The starting design is a nanobody modelled against a DUF4258 domain-containing protein from Cyanophyceae.

Target sequence: MTQHLSDYQNRSIRLSKERLAHILEHPEMVELASQIAKVLQEPQVVRQSSSDRRVQLYYCYYEQSMVGAKWLCVVVKHLPDDALIITAYLTDKIKQGVDLWQNQ

Starting nanobody: QVQLVESGGGSVQAGGSLRLSCAASGKLYDDWTVGWFRQAPGKEREGVAALDVDDGRTYYADSVKGRFTVSLDNAKNTVYLQMNSLKPEDTALYYCAAFKIPMLPGLLAEDADYWGQGTQVTVSA

Modelled complex:
């Protein structure tokens, strides 16, 4: 079942069952899948991809993930009439890009 | 714009090794993923291995874990697939692909922005 989530600007972001299944192929994401909605709604950093302006990267830092302190990155593609989660993963660093949002 | 050209395919006996190369004719940006797909006759194209251009994090299909290694040489703009312990089941046309999105857990062919023409790998018993 496709979920519809809201981001920090109240845009509707969909997460398909297929995309969620692929995210959960990584064991470290199993316990963090419930946090995807929070990352979209209350991101600490949002960056626009420098190579594809339709792609935005939403980040929150988690000190006690299954694999230690990591950023949770949710990758969203924004289209004219749609927005969808492509993937989500844990990373040590925020990728470079144009800052769209920083929450202090 | 990026053009991808694969090379290094060929015929090998089971248990052998091959190294595929994918030369990119443009910049591979930090927020991209590059990877390898394969298509056996009569089957759908499936993801094999992927690499995040920025941090080198990798993903492998279960059928190739421990046997295949994907890598990137930034100086040469070239993605490699080292294939060891090859099996007849690995016989396929191998494609290089580039994605304008960061690392995917699991490769979906529909997300690829650029494709190579493919290079044939044949593994005889």
């Amino acid at each position: 079942m496709t979920q519809h989530l809201s981001d920090y600007q109240n845009r509707s972001i969909r997460l398909s069952k297929e995309r969620l299944a692929h995210i959960l192929e990584h064991p470290e994401m199993v316990e963090l899948a419930s946090q995807i909605a929070k990352v979209l709604q209350e991101p600490q950093v949002v960056r626009q991809s420098s190579s594809d302006r339709r792609v935005q990267l939403y980040y929150c830092y988690y000190e006690q993930s299954m694999v230690g302190a990591k950023w949770l990155c949710v990758v969203v593609k924004h289209l004219p009439d749609d927005a969808l989660i492509i993937t989500a993963y844990l990373t040590d660093k925020i990728k470079q890009g144009v800052d769209l949002w920083q929450n202090q | 714009q990026v053009q991808l050209v694969e090379s290094g395919g060929g015929s090998v006996q089971a248990g052998g090794s091959l190294r595929l190369s994918c030369a990119a004719s443009g910049k591979l940006y930090d927020d991209w993923t590059v990877g390898w797909f394969r298509q056996a006759p009569g089957k759908e194209r499936e993801g094999v291995a992927a690499l995040d251009v920025d941090d080198g994090r990798t993903y492998y299909a279960d059928s190739v874990k421990g046997r295949f290694t994907v890598s990137l040489d930034n100086a040469k703009n070239t993605v490699y697939l080292q294939m060891n312990s090859l099996k007849p089941e690995d016989t396929a046309l191998y494609y290089c692909a580039a994605f304008k999105i960061p690392m995917l857990p699991g490769l979906l062919a529909e997300d690829a922005d650029y494709w190579g023409q493919g290079t044939q790998v044949t593994v005889s018993a």

Residues are numbered sequentially along each chain, not by an antibody scheme. The nanobody's CDR3 lies across the target's strands, around L57, V75 and I86 to Y89, and reaches a helix bearing R19 and H22. There the nanobody's E110 and D111 form salt bridges with R19. CDR1 hydrogen-bonds to the target's S49 and S51, while aspartates in CDR2 pair with the target's K93 and K95.

Every structure and every effect on binding here is a computed prediction, not a measurement. Each edit is made in the nanobody and judged against the current lead, which at first is the starting design.

Problem. What does Y59R do in CDR2?

Solution. Predicted binding is essentially unchanged. The tyrosine hydrogen-bonds to the target's E25 and rests against H26; the arginine still rests there and bonds to H26 instead. This looks like an even exchange of polar contacts, and the starting design stays the current lead.

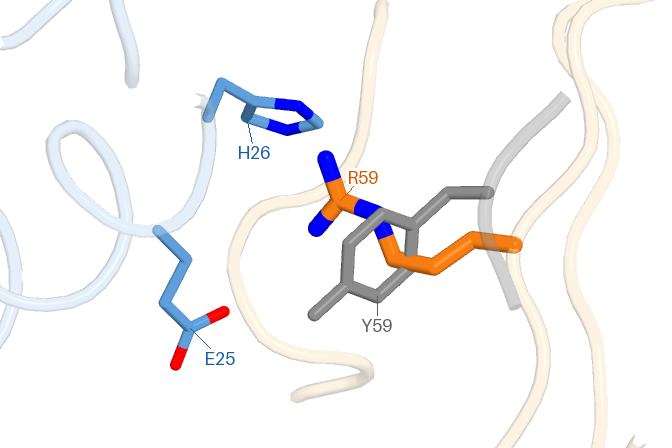
Y59R beside the target's E25 and H26, with the old side chain gray, the new one orange and target residues blue, as in all the close-ups. Only one of the repeated predictions is pictured each time, with dashes for its possible hydrogen bonds; the text follows the consensus of the predictions, so the two can differ.

Problem. What follows from adding a methyl group in CDR3 with G106A?

Solution. The edit is predicted to improve binding. Glycine only grazes the target's H22 and E25, whereas alanine settles against T87, probably filling a little empty space. In CDR2, D55 takes over from D54 in pairing with the target's K95, and R57 meets the target's Y89, though close to the like charge of K95. This design becomes the current lead.

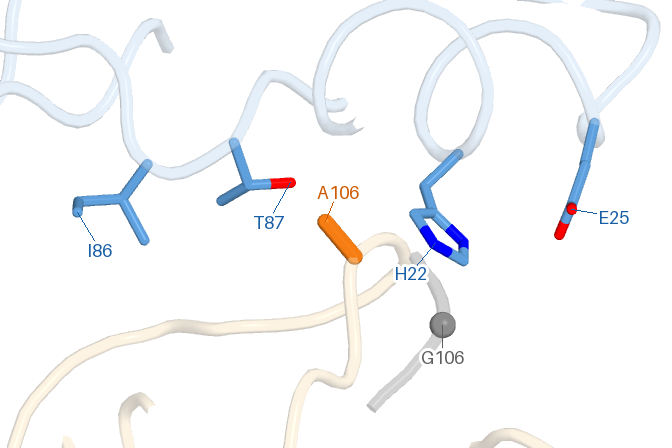
G106A with the target's H22, E25, I86 and T87.

Problem. How does the nanobody fare with D54F/D55A?

Solution. It is a far poorer predicted binder. The two aspartates pair with the target's K93 and K95, respectively, and neutral side chains cannot form those salt bridges. The variant has no reliable placement on the target. Lost charge pairing is a likely cause, though the edits cannot be judged separately.

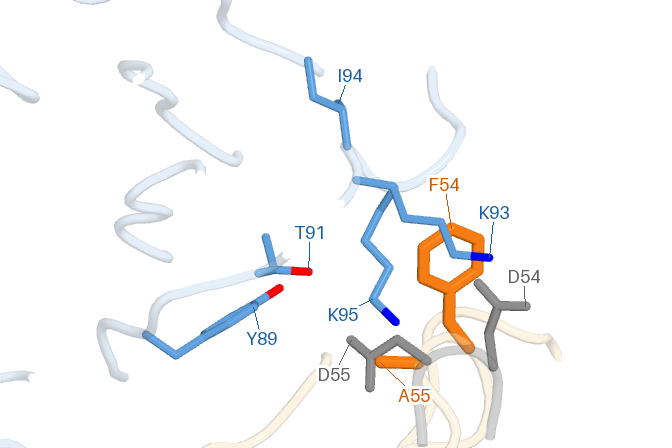
D54F/D55A laid onto the earlier design's pose, near the target's Y89, K93 and K95.

Problem. What is the effect of K100T in CDR3?

Solution. Predicted binding is weaker. The lysine lies against the target's S51, while threonine touches and hydrogen-bonds to the target's D52. Elsewhere CDR1 contacts shift, and the salt bridge from the nanobody's D55 to the target's K95 disappears. The new hydrogen bond apparently does not pay for the rearrangement.

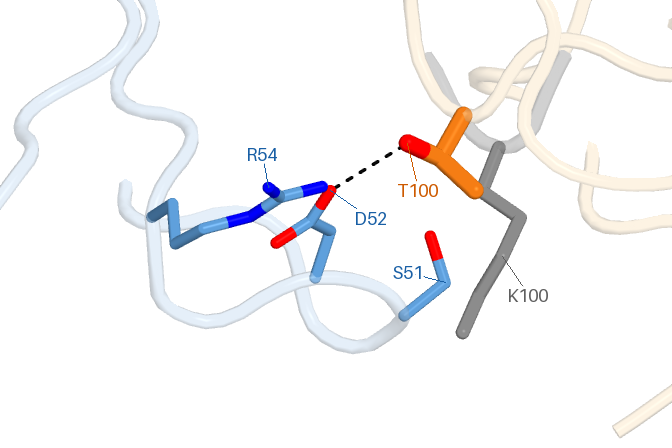
K100T with the target's S51, D52 and R54.

Problem. What happens when P102I puts a branched side chain in place of a ring?

Solution. This is predicted to impair binding. Proline nestles among the target's L57, V75, Y89 and K95, but isoleucine keeps only Y89 and K95. The nanobody's neighbouring M103 also loses its backbone hydrogen bond to the target's T87. Proline's compact, rigid ring probably both fits this patch and holds the loop in shape.

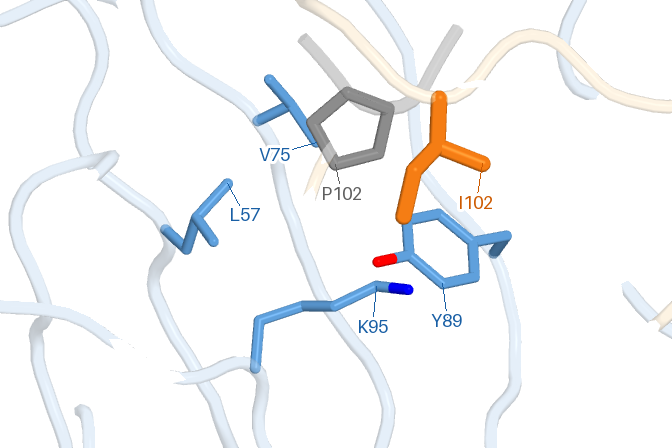
P102I among the target's L57, V75, Y89 and K95.

Problem. What comes of two new aromatic residues, R57Y/L108W?

Solution. The design is expected to be a weaker binder. Position 57 gives up its contact with the target's Y89 and finds no lasting partner. At 108, leucine touches the target's R19 and H22; tryptophan trades R19 for E18 and hydrogen-bonds to H22. Either edit could be responsible.

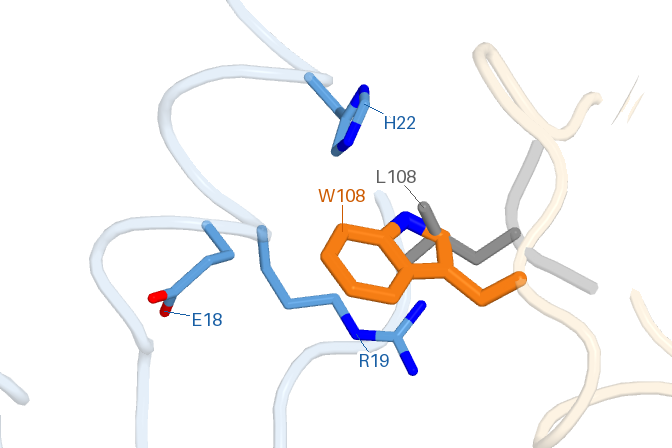
L108W against the target's E18, R19 and H22.

Problem. How does K100P affect the complex?

Solution. It is predicted to weaken binding greatly. The lysine that meets the target's S51 is gone, and no dependable pose emerges. Proline restricts the backbone and removes an amide hydrogen, so it may distort CDR3 as well as sacrifice the contact.

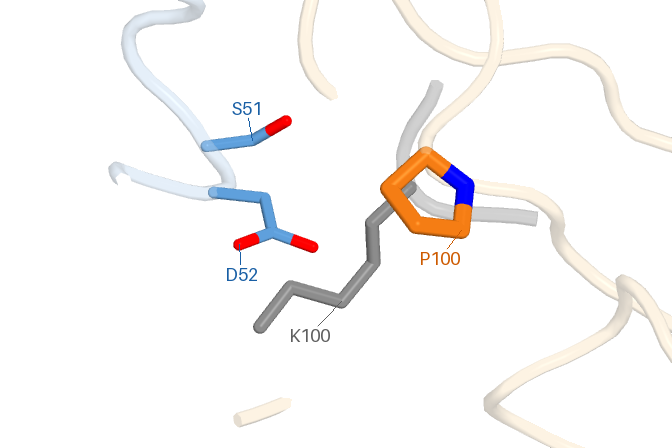
K100P near the target's S51 and D52.

Problem. What does D111Y do beside the target's helix?

Solution. Predicted binding is much weaker. Aspartate forms a salt bridge with the target's R19, which a bulky, neutral tyrosine cannot reproduce, and the nanobody's position becomes uncertain. The charge pair seems important even with the nanobody's E110 still available.

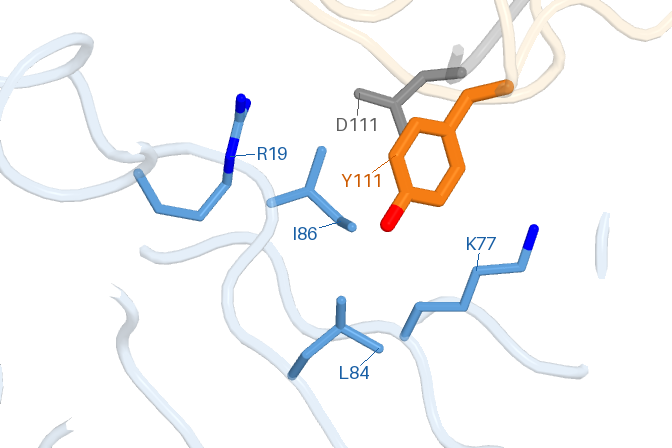
D111Y with the target's R19, K77, L84 and I86.

Problem. Where does K100G/L104I leave the design?

Solution. It becomes a much poorer predicted binder, with no trustworthy pose. Glycine removes the side chain that touches the target's S51. Isoleucine puts a branch next to the backbone at 104, where leucine only brushes the target's T87 and Y89. Either might unsettle CDR3.

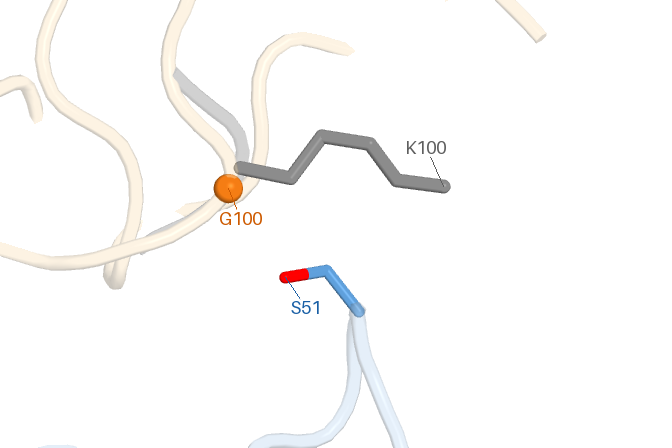
K100G beside the target's S51.

Problem. What results from M103V/L108F in CDR3?

Solution. The pair is predicted to strengthen binding greatly. Like methionine, valine touches the target's I86 and makes a backbone hydrogen bond to T87. Phenylalanine keeps leucine's contacts with the target's R19 and H22 and adds E18. A less flexible side chain on the strand and a broader one on the helix may both help, but their shares are unknown. Both edits pass into the current lead.

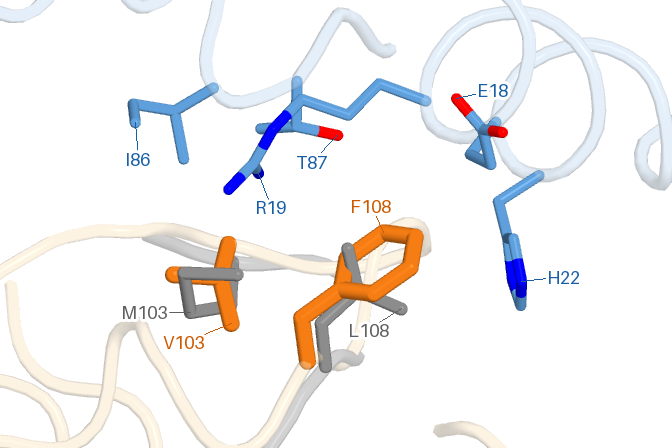
M103V/L108F with the target's E18, R19, H22, I86 and T87.

Problem. How does D31V/R57Y, spanning CDR1 and CDR2, compare?

Solution. This design is expected to be a far weaker binder. D31 hydrogen-bonds to the target's S49 and S51, whereas valine has no polar side-chain group and holds no steady contact. Position 57 moves from the target's Y89 to H26, and the nanobody's D30 and D55 lose their bonds to the target's K95. The nanobody seems to shift as these polar anchors go.

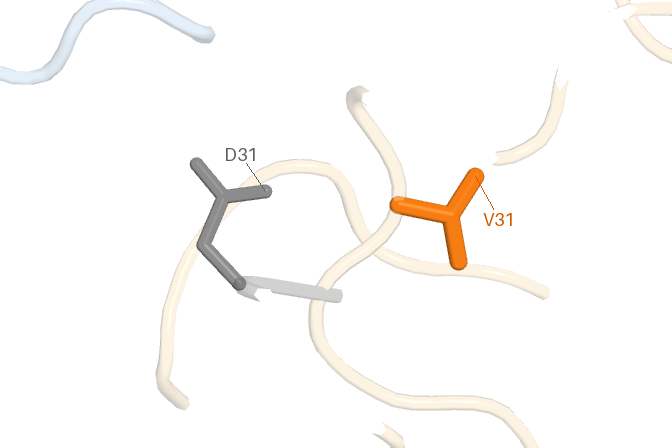
D31V with the old binder laid onto the new pose, and no target residue close enough to draw.

Problem. What difference does the hydroxyl of F108Y make?

Solution. It is predicted to impair binding. Tyrosine hydrogen-bonds to the target's H22 and the backbone of E18, and still touches R19 and H22, but no longer nestles against E18 as phenylalanine does. The new bonds may not repay the cost of stripping water from the hydroxyl, or may displace the ring.

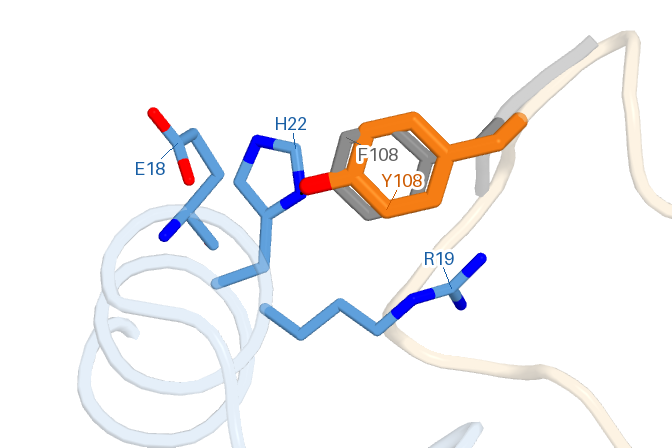
F108Y against the target's E18, R19 and H22.

Problem. What happens when A106G/F108L restores two starting residues?

Solution. Predicted binding is weaker. Glycine only skims the target's H22 and T87, losing alanine's fit against T87, and leucine keeps R19 and H22 but not E18. The loss agrees with the earlier predicted benefit of alanine at 106, although this pair cannot apportion it.

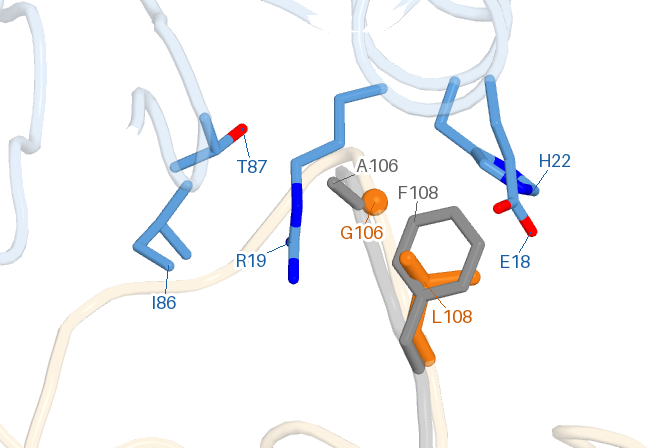
A106G/F108L with the target's E18, R19, H22, I86 and T87.

Problem. What is the outcome of D54W/D111I?

Solution. These edits are predicted to weaken binding severely. Hydrophobic residues replace the aspartates that pair with the target's K93 and R19, and the complex cannot be modelled with confidence. As with D111Y, leaving a basic target residue short of an acidic partner looks costly.

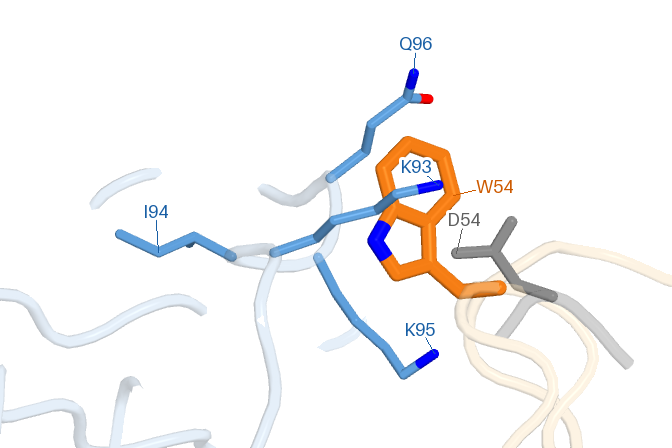
D54W near the target's K93, I94, K95 and Q96.

Problem. What does Y29L/F108L do?

Solution. Predicted binding stays about the same. Tyrosine and leucine at 29 both merely graze the target's S51. Leucine at 108 again gives up the target's E18, while the nanobody's A106 gains contact with the target's H22. Unless something compensates, phenylalanine matters less than it first appears, which hints at a role for M103V in the earlier gain. The current lead is retained.

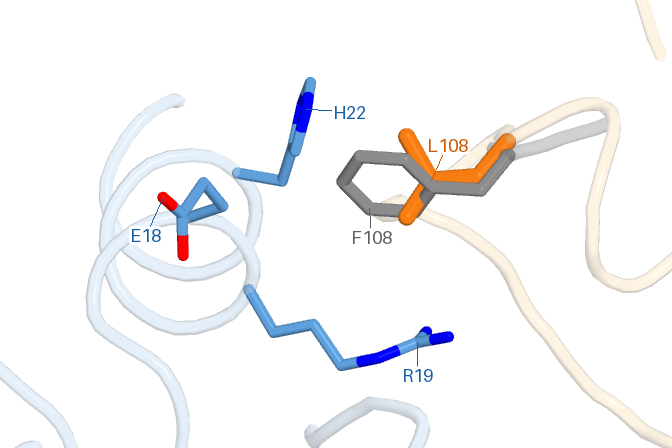
F108L beside the target's E18, R19 and H22.

Problem. How do the chemically conservative edits D54E/L104I fare?

Solution. The design is a far poorer predicted binder. Glutamate keeps aspartate's salt bridge to the target's K93 and adds K95, so lost charge pairing at 54 is no explanation. In the current lead, L104 makes a backbone hydrogen bond to the target's T87; isoleucine makes no stable contact. Suspicion falls on L104I, without proof.

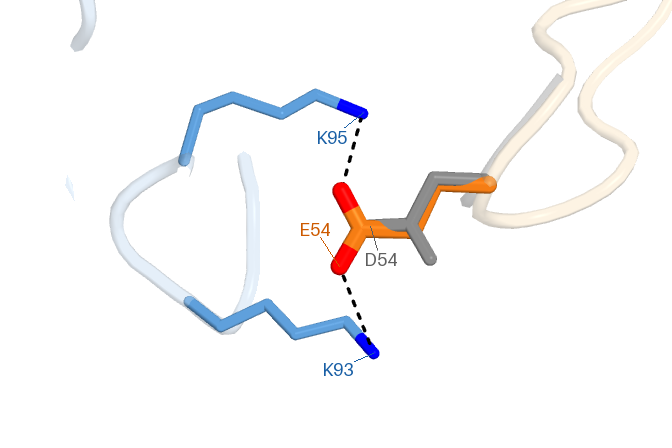
D54E with the target's K93 and K95.

Problem. What follows from V103M/L104I at adjacent positions?

Solution. Predicted binding is far weaker. Both positions lose their backbone hydrogen bonds to the target's T87, although isoleucine still touches it, and position 103 moves from the target's I86 to Y89. The nanobody's D30 and D55 also let go of the target's K95. Methionine makes the T87 bond in earlier designs, so branching at 104 is the likelier disturbance.

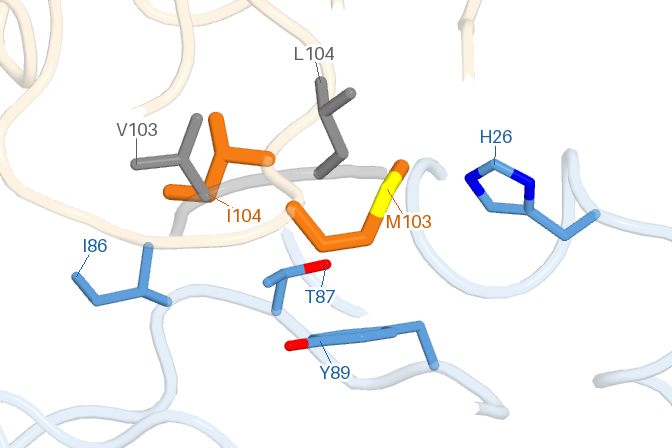
V103M/L104I with the old binder laid onto the new pose, near the target's H26, I86, T87 and Y89.

Problem. What does I101T/A106L bring to CDR3?

Solution. It is expected to be a stronger binder. Threonine retains the target's V55 but gives up isoleucine's contacts with the target's D52 and I86. Where alanine meets only the target's T87, leucine also reaches R19, H22 and I23. Filling this space between helix and strand plausibly drives the gain, though neither edit is tested alone. Both join the current lead.

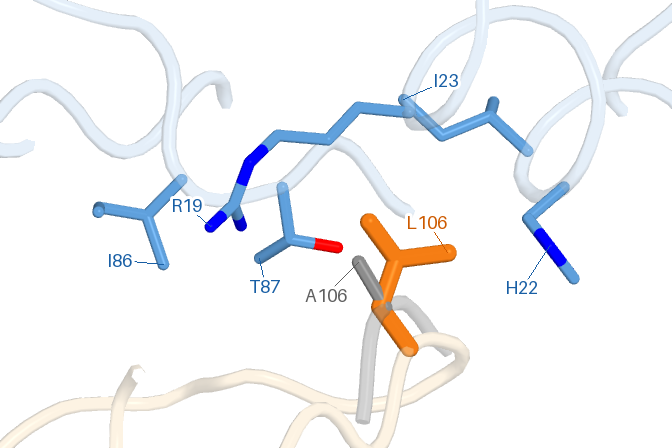
A106L among the target's R19, H22, I23, I86 and T87.

Problem. What is the effect of P102G/F108T?

Solution. The pair is predicted to impair binding sharply, and no convincing pose remains. Glycine removes the ring lying against the target's L57, Y89 and K95, while threonine offers far less surface than phenylalanine to E18, R19 and H22. A looser loop and thinner contact probably both contribute.

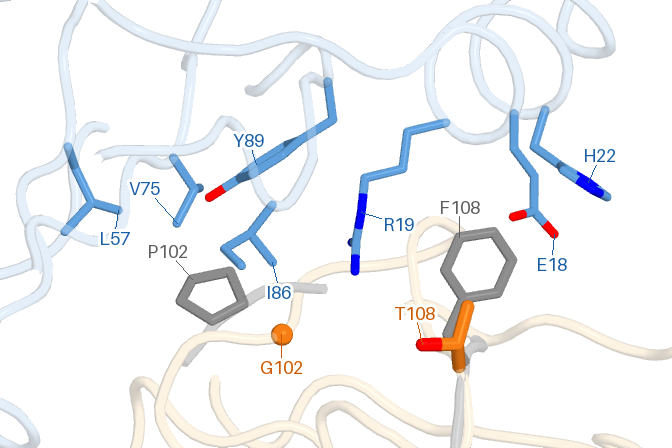
P102G/F108T laid onto the earlier design's pose, near the target's E18, R19, H22, L57, V75 and Y89.

The best design overall carries I101T/M103V/G106L/L108F, all in CDR3. Its predicted binding is far stronger than that of the starting design, and its interface is modelled with confidence.

Final nanobody: QVQLVESGGGSVQAGGSLRLSCAASGKLYDDWTVGWFRQAPGKEREGVAALDVDDGRTYYADSVKGRFTVSLDNAKNTVYLQMNSLKPEDTALYYCAAFKTPVLPLLFAEDADYWGQGTQVTVSA

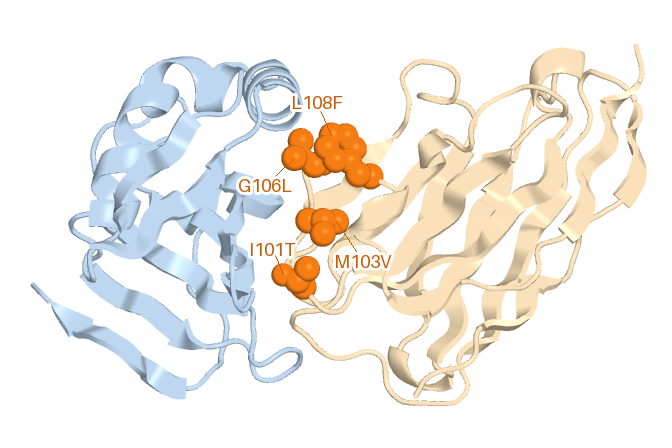
The whole final complex, with the target pale blue, the binder pale orange and the side chains that differ from the start as orange spheres.

For this target, the predictions favor a closely fitting, largely nonpolar CDR3 flanked by polar anchors. They favor proline at the nanobody's 102, against the target's L57 and Y89, and valine at 103 with leucine at 104, where the backbone can hydrogen-bond to the target's T87. Position 106 does best with an aliphatic side chain, leucine in the best design, between the target's helix and strand. Position 108 suits phenylalanine or leucine against the target's R19 and H22.

Around that core, the predictions favor keeping the nanobody's D111 opposite the target's R19, and K100 beside the target's S51. On evidence from paired edits only, they also favor acidic residues at 54 and 55 for the target's K93 and K95, and D31 for its S49 and S51. Positions 29 and 59 appear more tolerant.

The predictions disfavor replacing those anchors with hydrophobic residues, disturbing P102, and adding a hydroxyl to the ring at 108. They also caution against L104I, since every design carrying it, always alongside another edit, is a far poorer predicted binder. An extra hydrogen bond or salt bridge does not by itself make a better predicted binder; here the gains accompany closer nonpolar fit with the anchors kept in place.